User: How can a small helical binder cover a site where greasy side chains lie among lysines and exposed backbone, without stranding polar groups away from water? The target is a phage protein, possibly one domain of it.

Target: MEPKKPSPVDGVIMTSLDVLRKAKPEAQDEYALSMFATAIRQKLQRSRDKGRGGWIDCDENVLLDGFAEHALKGNENNLLDLATFLMFMWVRGIDDAKIPPALEKARQHKVTEAWDQINEGRTSYAGKAGGKRQFVEVPRRKGRPERLA

Starting minibinder: GRTRRELREFADELFTEGMDYRELLEKSLAFVEELFEAGEVSREYYDRNAAFYREQLAKLAAQ

Predicted complex (target, then binder):
Amino acid sequence: MEPKKPSPVDGVIMTSLDVLRKAKPEAQDEYALSMFATAIRQKLQRSRDKGRGGWIDCDENVLLDGFAEHALKGNENNLLDLATFLMFMWVRGIDDAKIPPALEKARQHKVTEAWDQINEGRTSYAGKAGGKRQFVEVPRRKGRPERLA
Amino acid sequence: GRTRRELREFADELFTEGMDYRELLEKSLAFVEELFEAGEVSREYYDRNAAFYREQLAKLAAQ
Repeated sequence: MEPKKPSPVDGVIMTSLDVLRKAKPEAQDEYALSMFATAIRQKLQRSRDKGRGGWIDCDENVLLDGFAEHALKGNENNLLDLATFLMFMWVRGIDDAKIPPALEKARQHKVTEAWDQINEGRTSYAGKAGGKRQFVEVPRRKGRPERLA
Repeated sequence: GRTRRELREFADELFTEGMDYRELLEKSLAFVEELFEAGEVSREYYDRNAAFYREQLAKLAAQ
């Protein structure tokens, strides 16, 4: 028998899907809400223990950029982080229309990071001598669509 | 297979009567205890999930 592994999304184990599917719809909804809320509370407490906070007063772009960066983390899928950012943004009344530009900004930043990493290998020591700041090559106009499949 | 038969048995129960939230919590607690005893989950994961189920059951008992 293959064991039921914890969901990669959080530190709270979903019950067996077979068991949850056997519940009345109202119980399914209550379970999902209660479990998710519990997981978010635990996440918030861990964040406070690390000295993190201030979402209520921070610049809106801190929340928007944080959401967008987490959404684009490649194969690290942390639904609790995403939900927490969305919860903060929702309470703050942040305009939904600001989300697509934040995602585009984060996407462009990932492209720049990948480019810097490639060029770091080519200029590893020269940076000490001058700190030259520009790449000769720009990302190709098509980009790197390898993730489109 | 074994999983197919188990799914059919569960489906039969659902179409006659679904379990309420208390029953769901009780079965879920028993499930995570079984996984922990079998070594399938860490003590940390077990502790968090068991605490959740027990807290929810206690909340229901206080109603």

Expert: It has to fit the nonpolar surface while supplying partners for any polar groups it buries. Every structure and change in binding here is predicted, not measured. I mark the target's residues as such; the rest are the binder's.

User: S28 grazes target T15, and Q56 grazes target S34. What does S28Y/Q56Y do?

Expert: It ranks lower than the start, our baseline, and has no reliable pose. Two bulky rings may crowd the interface.

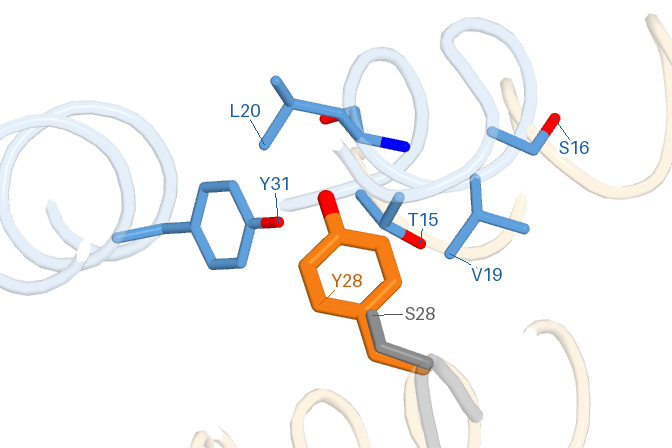
S28Y overlaid on the earlier pose near target T15, V19 and Y31, with the old side chain gray, the new orange and the target blue. In every panel, a dashed line is a polar contact in that particular model; only those that persist from model to model count as bonds in the text.

User: And R2D/Y21I?

Expert: R2 has no steady contact, while Y21 in helix 2 rests against target A27, E30 and Y31. The variant ranks lower and cannot be placed confidently. Isoleucine may cover that patch less well than a flat ring.

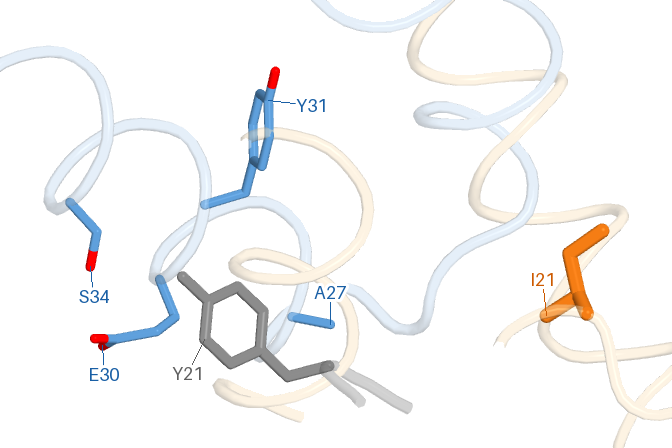
Y21I overlaid on the earlier pose, beside target A27, E30 and Y31.

User: What about A11V/F31Y/V32L/R48T?

Expert: A11 is unengaged, F31 meets target K4 and T15, V32 brushes target I13, and R48 hydrogen-bonds to target G11's backbone. This ranks higher and becomes the baseline. The mutated residues touch little, but the binder shifts: F15 meets target V19 and bonds through backbone to target K22, which E17 also contacts. That loop engagement may explain the gain, though no single mutation can be credited.

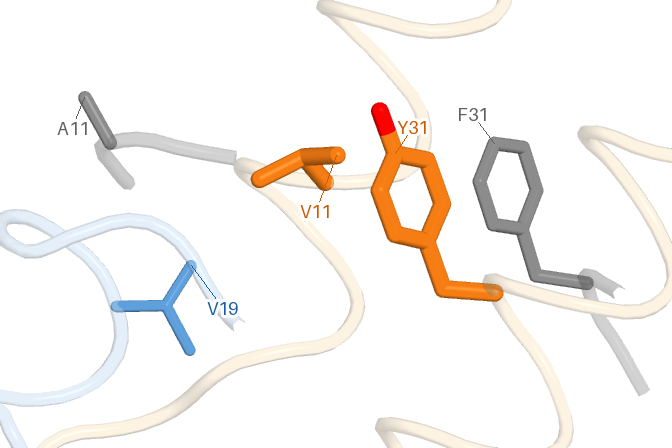
F31Y and A11V with target V19, the old binder overlaid on the new pose.

User: F15 now holds target V19 and K22, and Y53 skims target I13, T15 and Y31. How does F15I/Y53T fare?

Expert: It ranks far lower. In a shifted pose, I15 reaches only target K22 and T53 has no steady partner, suggesting that the smaller side chains leave nonpolar surface uncovered.

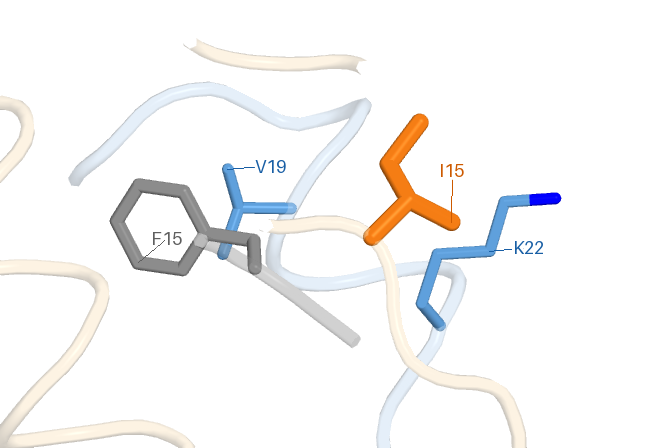
F15I beside target V19 and K22.

User: And F15W/N49L, which changes that same ring and N49, a hydrogen-bond partner of target I13's backbone?

Expert: The pair ranks lower. The binder moves, W15 disengages, and L49 lies against target V12. Leucine's side chain cannot hydrogen-bond, which may add to the cost of the lost loop contacts.

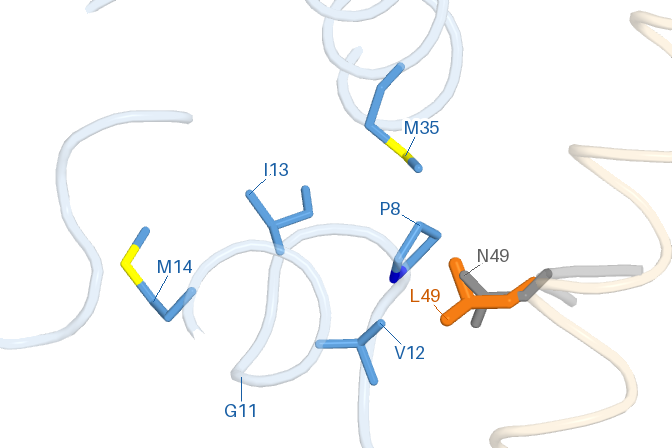
N49L near target V12, I13 and M14.

User: What happens with V11A/E37R/Q56P/K59E?

Expert: V11 grazes target V19, Q56 hydrogen-bonds to target S34, and E37 and K59 lack steady contacts. The variant ranks far lower, with no dependable pose. Proline may disrupt helix 3, besides removing that bond.

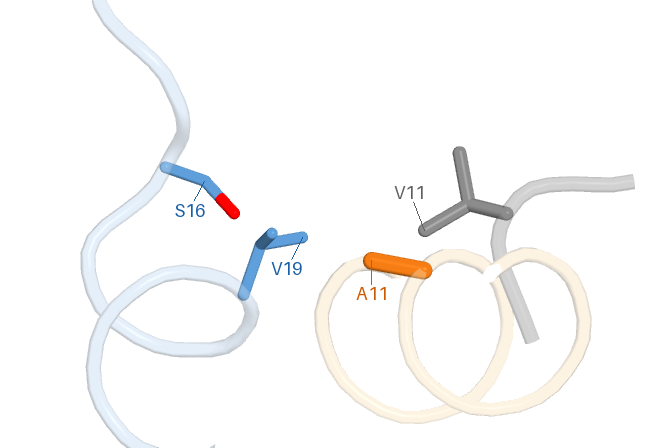
V11A overlaid on the earlier pose, near target S16 and V19.

User: M19 lies along target K22 and A23 and pairs backbones with target K24, while V41 is unengaged. What of M19W/V41I?

Expert: It ranks far lower. W19 adds contact with target V19 and I41 stays free, but the binder shifts and F15 and E17 lose their hold. The large indole seems to gain contacts at its neighbors' expense.

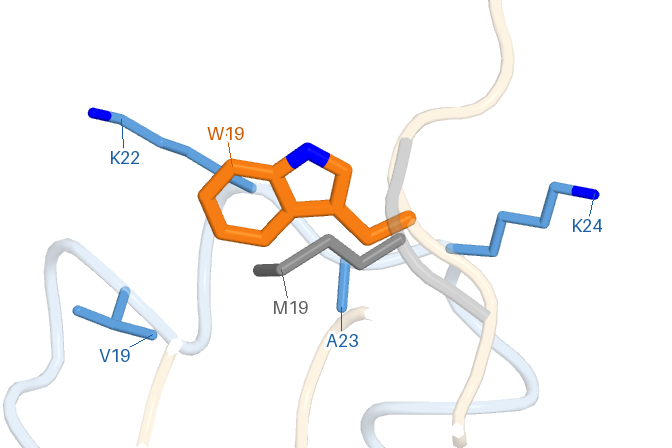
M19W beside target V19, K22, A23 and K24.

User: And M19D/Y21I/Y45E/N49F?

Expert: Besides M19's loop contacts, this involves Y21, now also bonded to target S34, and Y45 and N49, both against target I13. It ranks far lower, without a trustworthy pose. Burying carboxylates against nonpolar surface is probably costly.

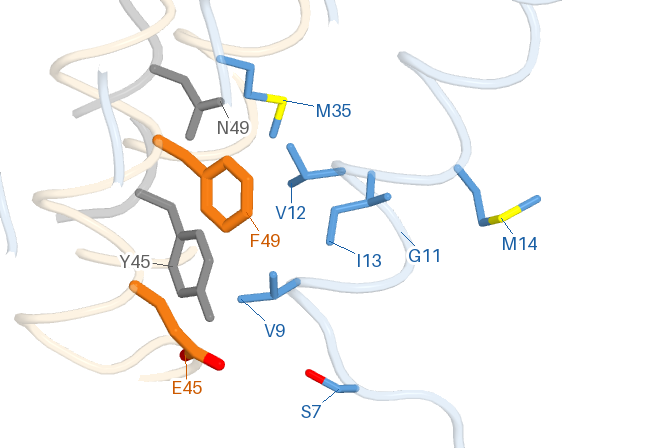
N49F and Y45E near target G11, V12 and I13.

User: How about F15E/T16M/M19Q/S28Y?

Expert: F15 and M19 together cover target V19, K22 and A23; T16 brushes target K22, and S28 target T15. The result ranks far lower, its placement uncertain. Making both greasy loop residues polar is a plausible cause.

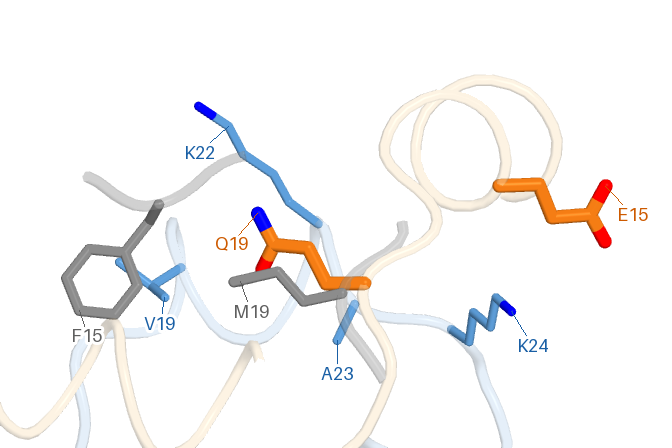
M19Q and F15E beside target V19, K22 and A23.

User: E44 has no steady partner, and T48 just reaches target G11, V12 and Q42. Does E44L/T48Y matter?

Expert: It ranks about level, so the baseline stays. Y48 meets target P8 and L44 remains free, so an added contact need not improve predicted binding.

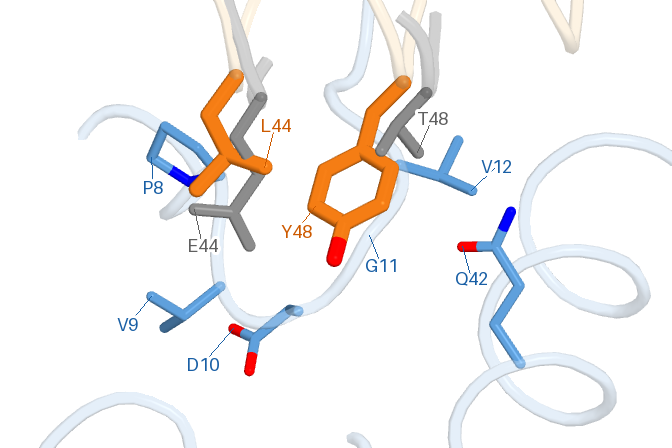
T48Y and E44L near target P8, G11, V12 and Q42.

User: What does G18D/D20T/L24S/Y45D do?

Expert: G18 pairs backbones with target K22, D20 grazes target A27, and L24 and Y45 lean on target Y31 and I13 respectively. This ranks far lower, with no convincing pose. Losing glycine's flexibility or the hydrophobic packing could be responsible.

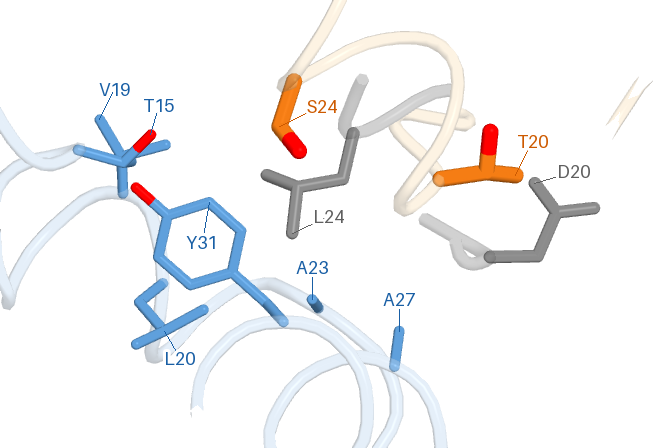
L24S and D20T overlaid on the earlier pose, near target A23, A27 and Y31.

User: And R8E/T16D/Y21L/Y45F?

Expert: R8 touches target M1, T16 skims target K22, Y21 bonds to target S34 from its patch, and Y45 meets target I13. The variant ranks far lower and lacks a reliable pose. Both tyrosine hydroxyls vanish as negative charge grows, and either change might hurt.

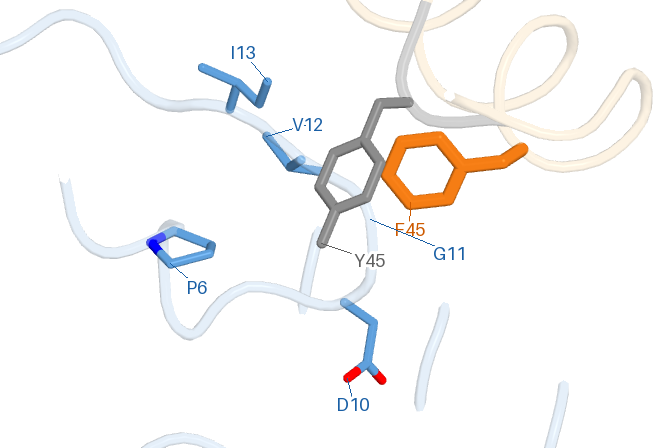
Y45F overlaid on the earlier pose, near target P6, G11 and I13.

User: G1 makes no steady contact, and V11 only brushes target V19. What about G1R/V11H?

Expert: It ranks higher and is the new baseline. R1 stays free, while H11 settles against target V19. As the pose shifts, F52 gains target Y31 and Y53 hydrogen-bonds to target T15, so better seating of helix 3 may contribute.

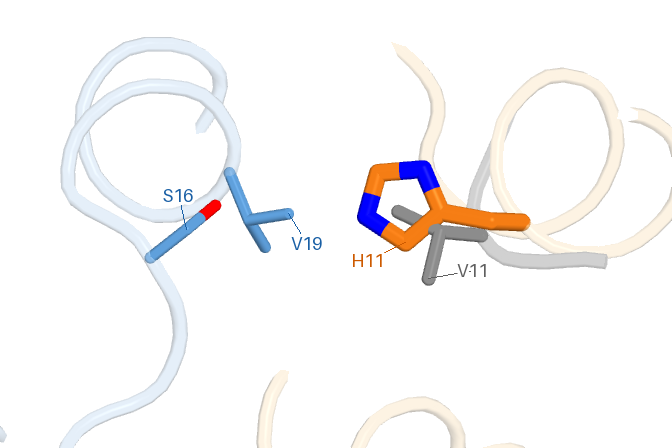
V11H beside target S16 and V19.

User: With H11 on target V19 and T48 on target G11, how does H11A/T48A compare?

Expert: Its rank is essentially unchanged, and it is not carried forward. A11 loses contact and A48 grazes target I13, suggesting that neither larger side chain is essential.

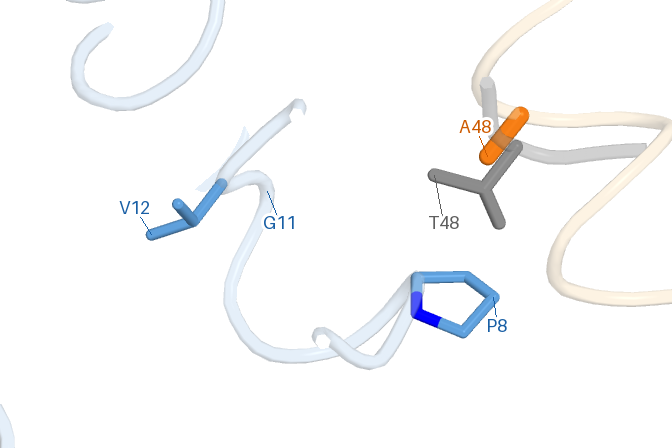
T48A near target P8, G11 and V12.

User: L24 rests on target Y31, and Y45 lightly touches target I13. And L24R/Y45F?

Expert: That ranks far lower, with no clear pose. Arginine probably suits leucine's nonpolar surroundings poorly, though Y45F may share the blame.

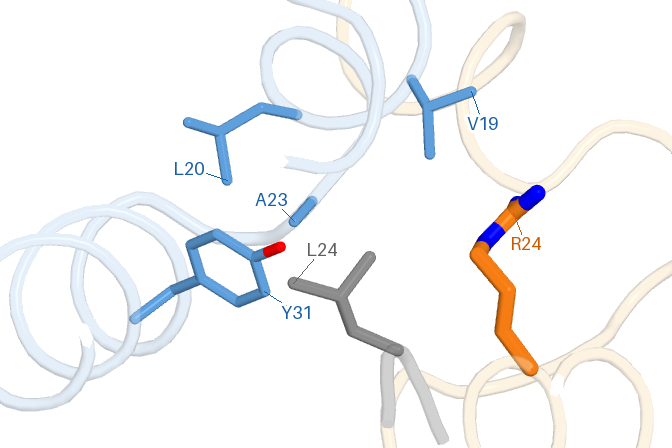
L24R overlaid on the earlier pose, among target V19, L20, A23 and Y31.

User: What of H11A/E37R, with H11 against target V19 and E37 unengaged?

Expert: It ranks higher and becomes the baseline. R37 has no steady contact, but the pose shifts: A11 and F15 meet target M14, R4 reaches target I13, and R8 target V12. Helix 1's broader engagement may explain the gain. Since H11A/T48A changes little, E37R may matter, but its contacts do not show how.

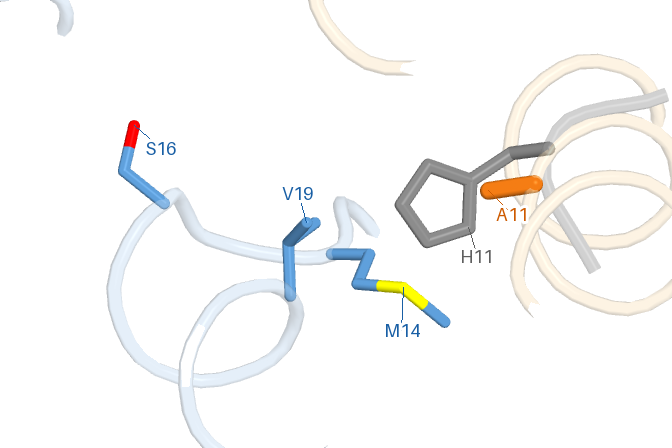
H11A near target M14, S16 and V19.

User: R4 now spans target V9, V12 and I13, and F15 covers target M14 and V19. How does R4V/F15W do?

Expert: The variant ranks lower. V4 disengages, W15 lies on target V19 and K22, and the shifted binder loses packing at R8 and A11. Valine may lack arginine's reach, or tryptophan may push helix 1 away.

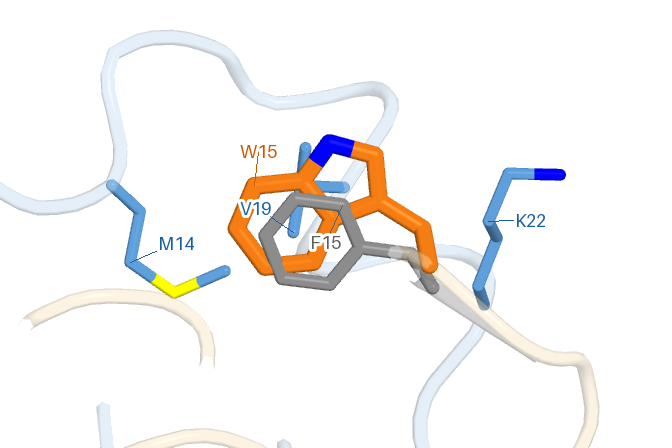
F15W beside target M14, V19 and K22.

User: And F15R/F52L?

Expert: F15 sits on target M14 and V19, and F52 in helix 3 nestles among target Y31, S34, M35 and T38. Replacing both ranks far lower and leaves the pose uncertain, probably because two largely nonpolar patches lose their aromatic cover.

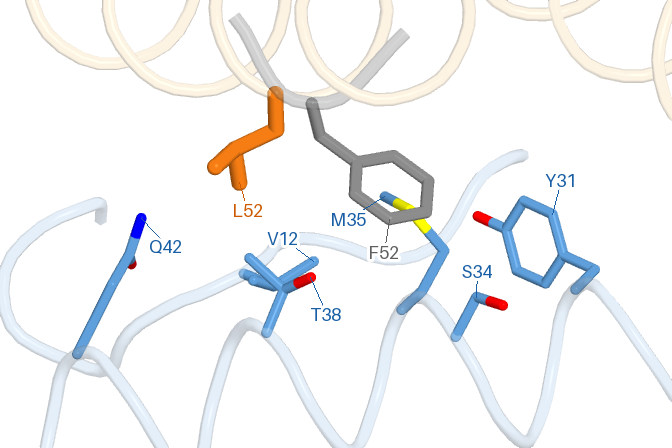
F52L among target Y31, S34, M35 and T38.

User: Y21 still covers target A27, E30 and Y31 and bonds to target S34, while Y45 now meets target K5 and P6. What about Y21H/Y45F?

Expert: It ranks far lower, with no dependable placement. Both replacements are aromatic, so tyrosine's size or hydroxyl seems to matter at one position at least.

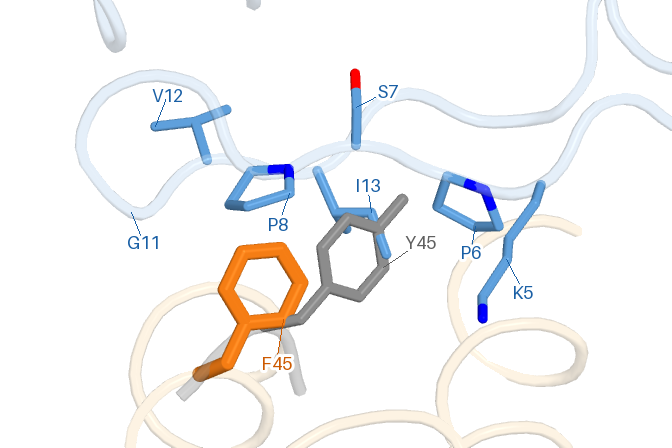
Y45F near target K5, P6 and I13.

User: Which design is best overall?

Expert: The baseline reached with H11A/E37R, which ranks far higher than the start and has a confidently predicted interface. Its net mutations are G1R/F31Y/V32L/E37R/R48T, with position 11 back at alanine.

Final design: RRTRRELREFADELFTEGMDYRELLEKSLAYLEELFRAGEVSREYYDTNAAFYREQLAKLAAQ

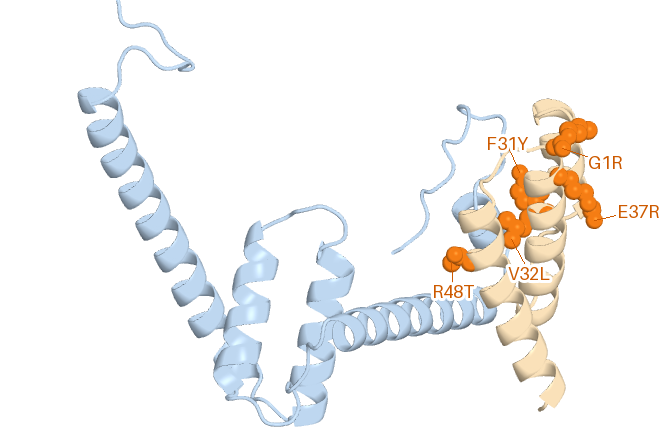
The final complex, with the target pale blue, the binder pale orange and side chains that differ from the start as orange spheres.

User: So what does this target want from a binder?

Expert: The predictions favor nonpolar packing edged with hydrogen bonds, although the mutations come in groups, so individual roles are inferred. Phenylalanine suits position 15, over target M14 and V19, and position 52, against target Y31 and M35. Leucine at 24 and tyrosine at 21 also gather around target Y31, with Y21 and Q56 bonding to target S34. In the loop, G18 and M19 pair with the backbone of target K22 and K24. Long arginines at 4 and 8 lie along target V12 and its neighbors, binder Y31 bonds to target M14's backbone, and tyrosine at 45 covers target K5 and P6.

Positions 11 and 48 tolerate several side chains. The predictions favor keeping both Y21 and Y45, and avoiding tryptophan at 15 or 19, charges at 15, 19, 24 or 45, tyrosine at 28, and proline at 56 within helix 3.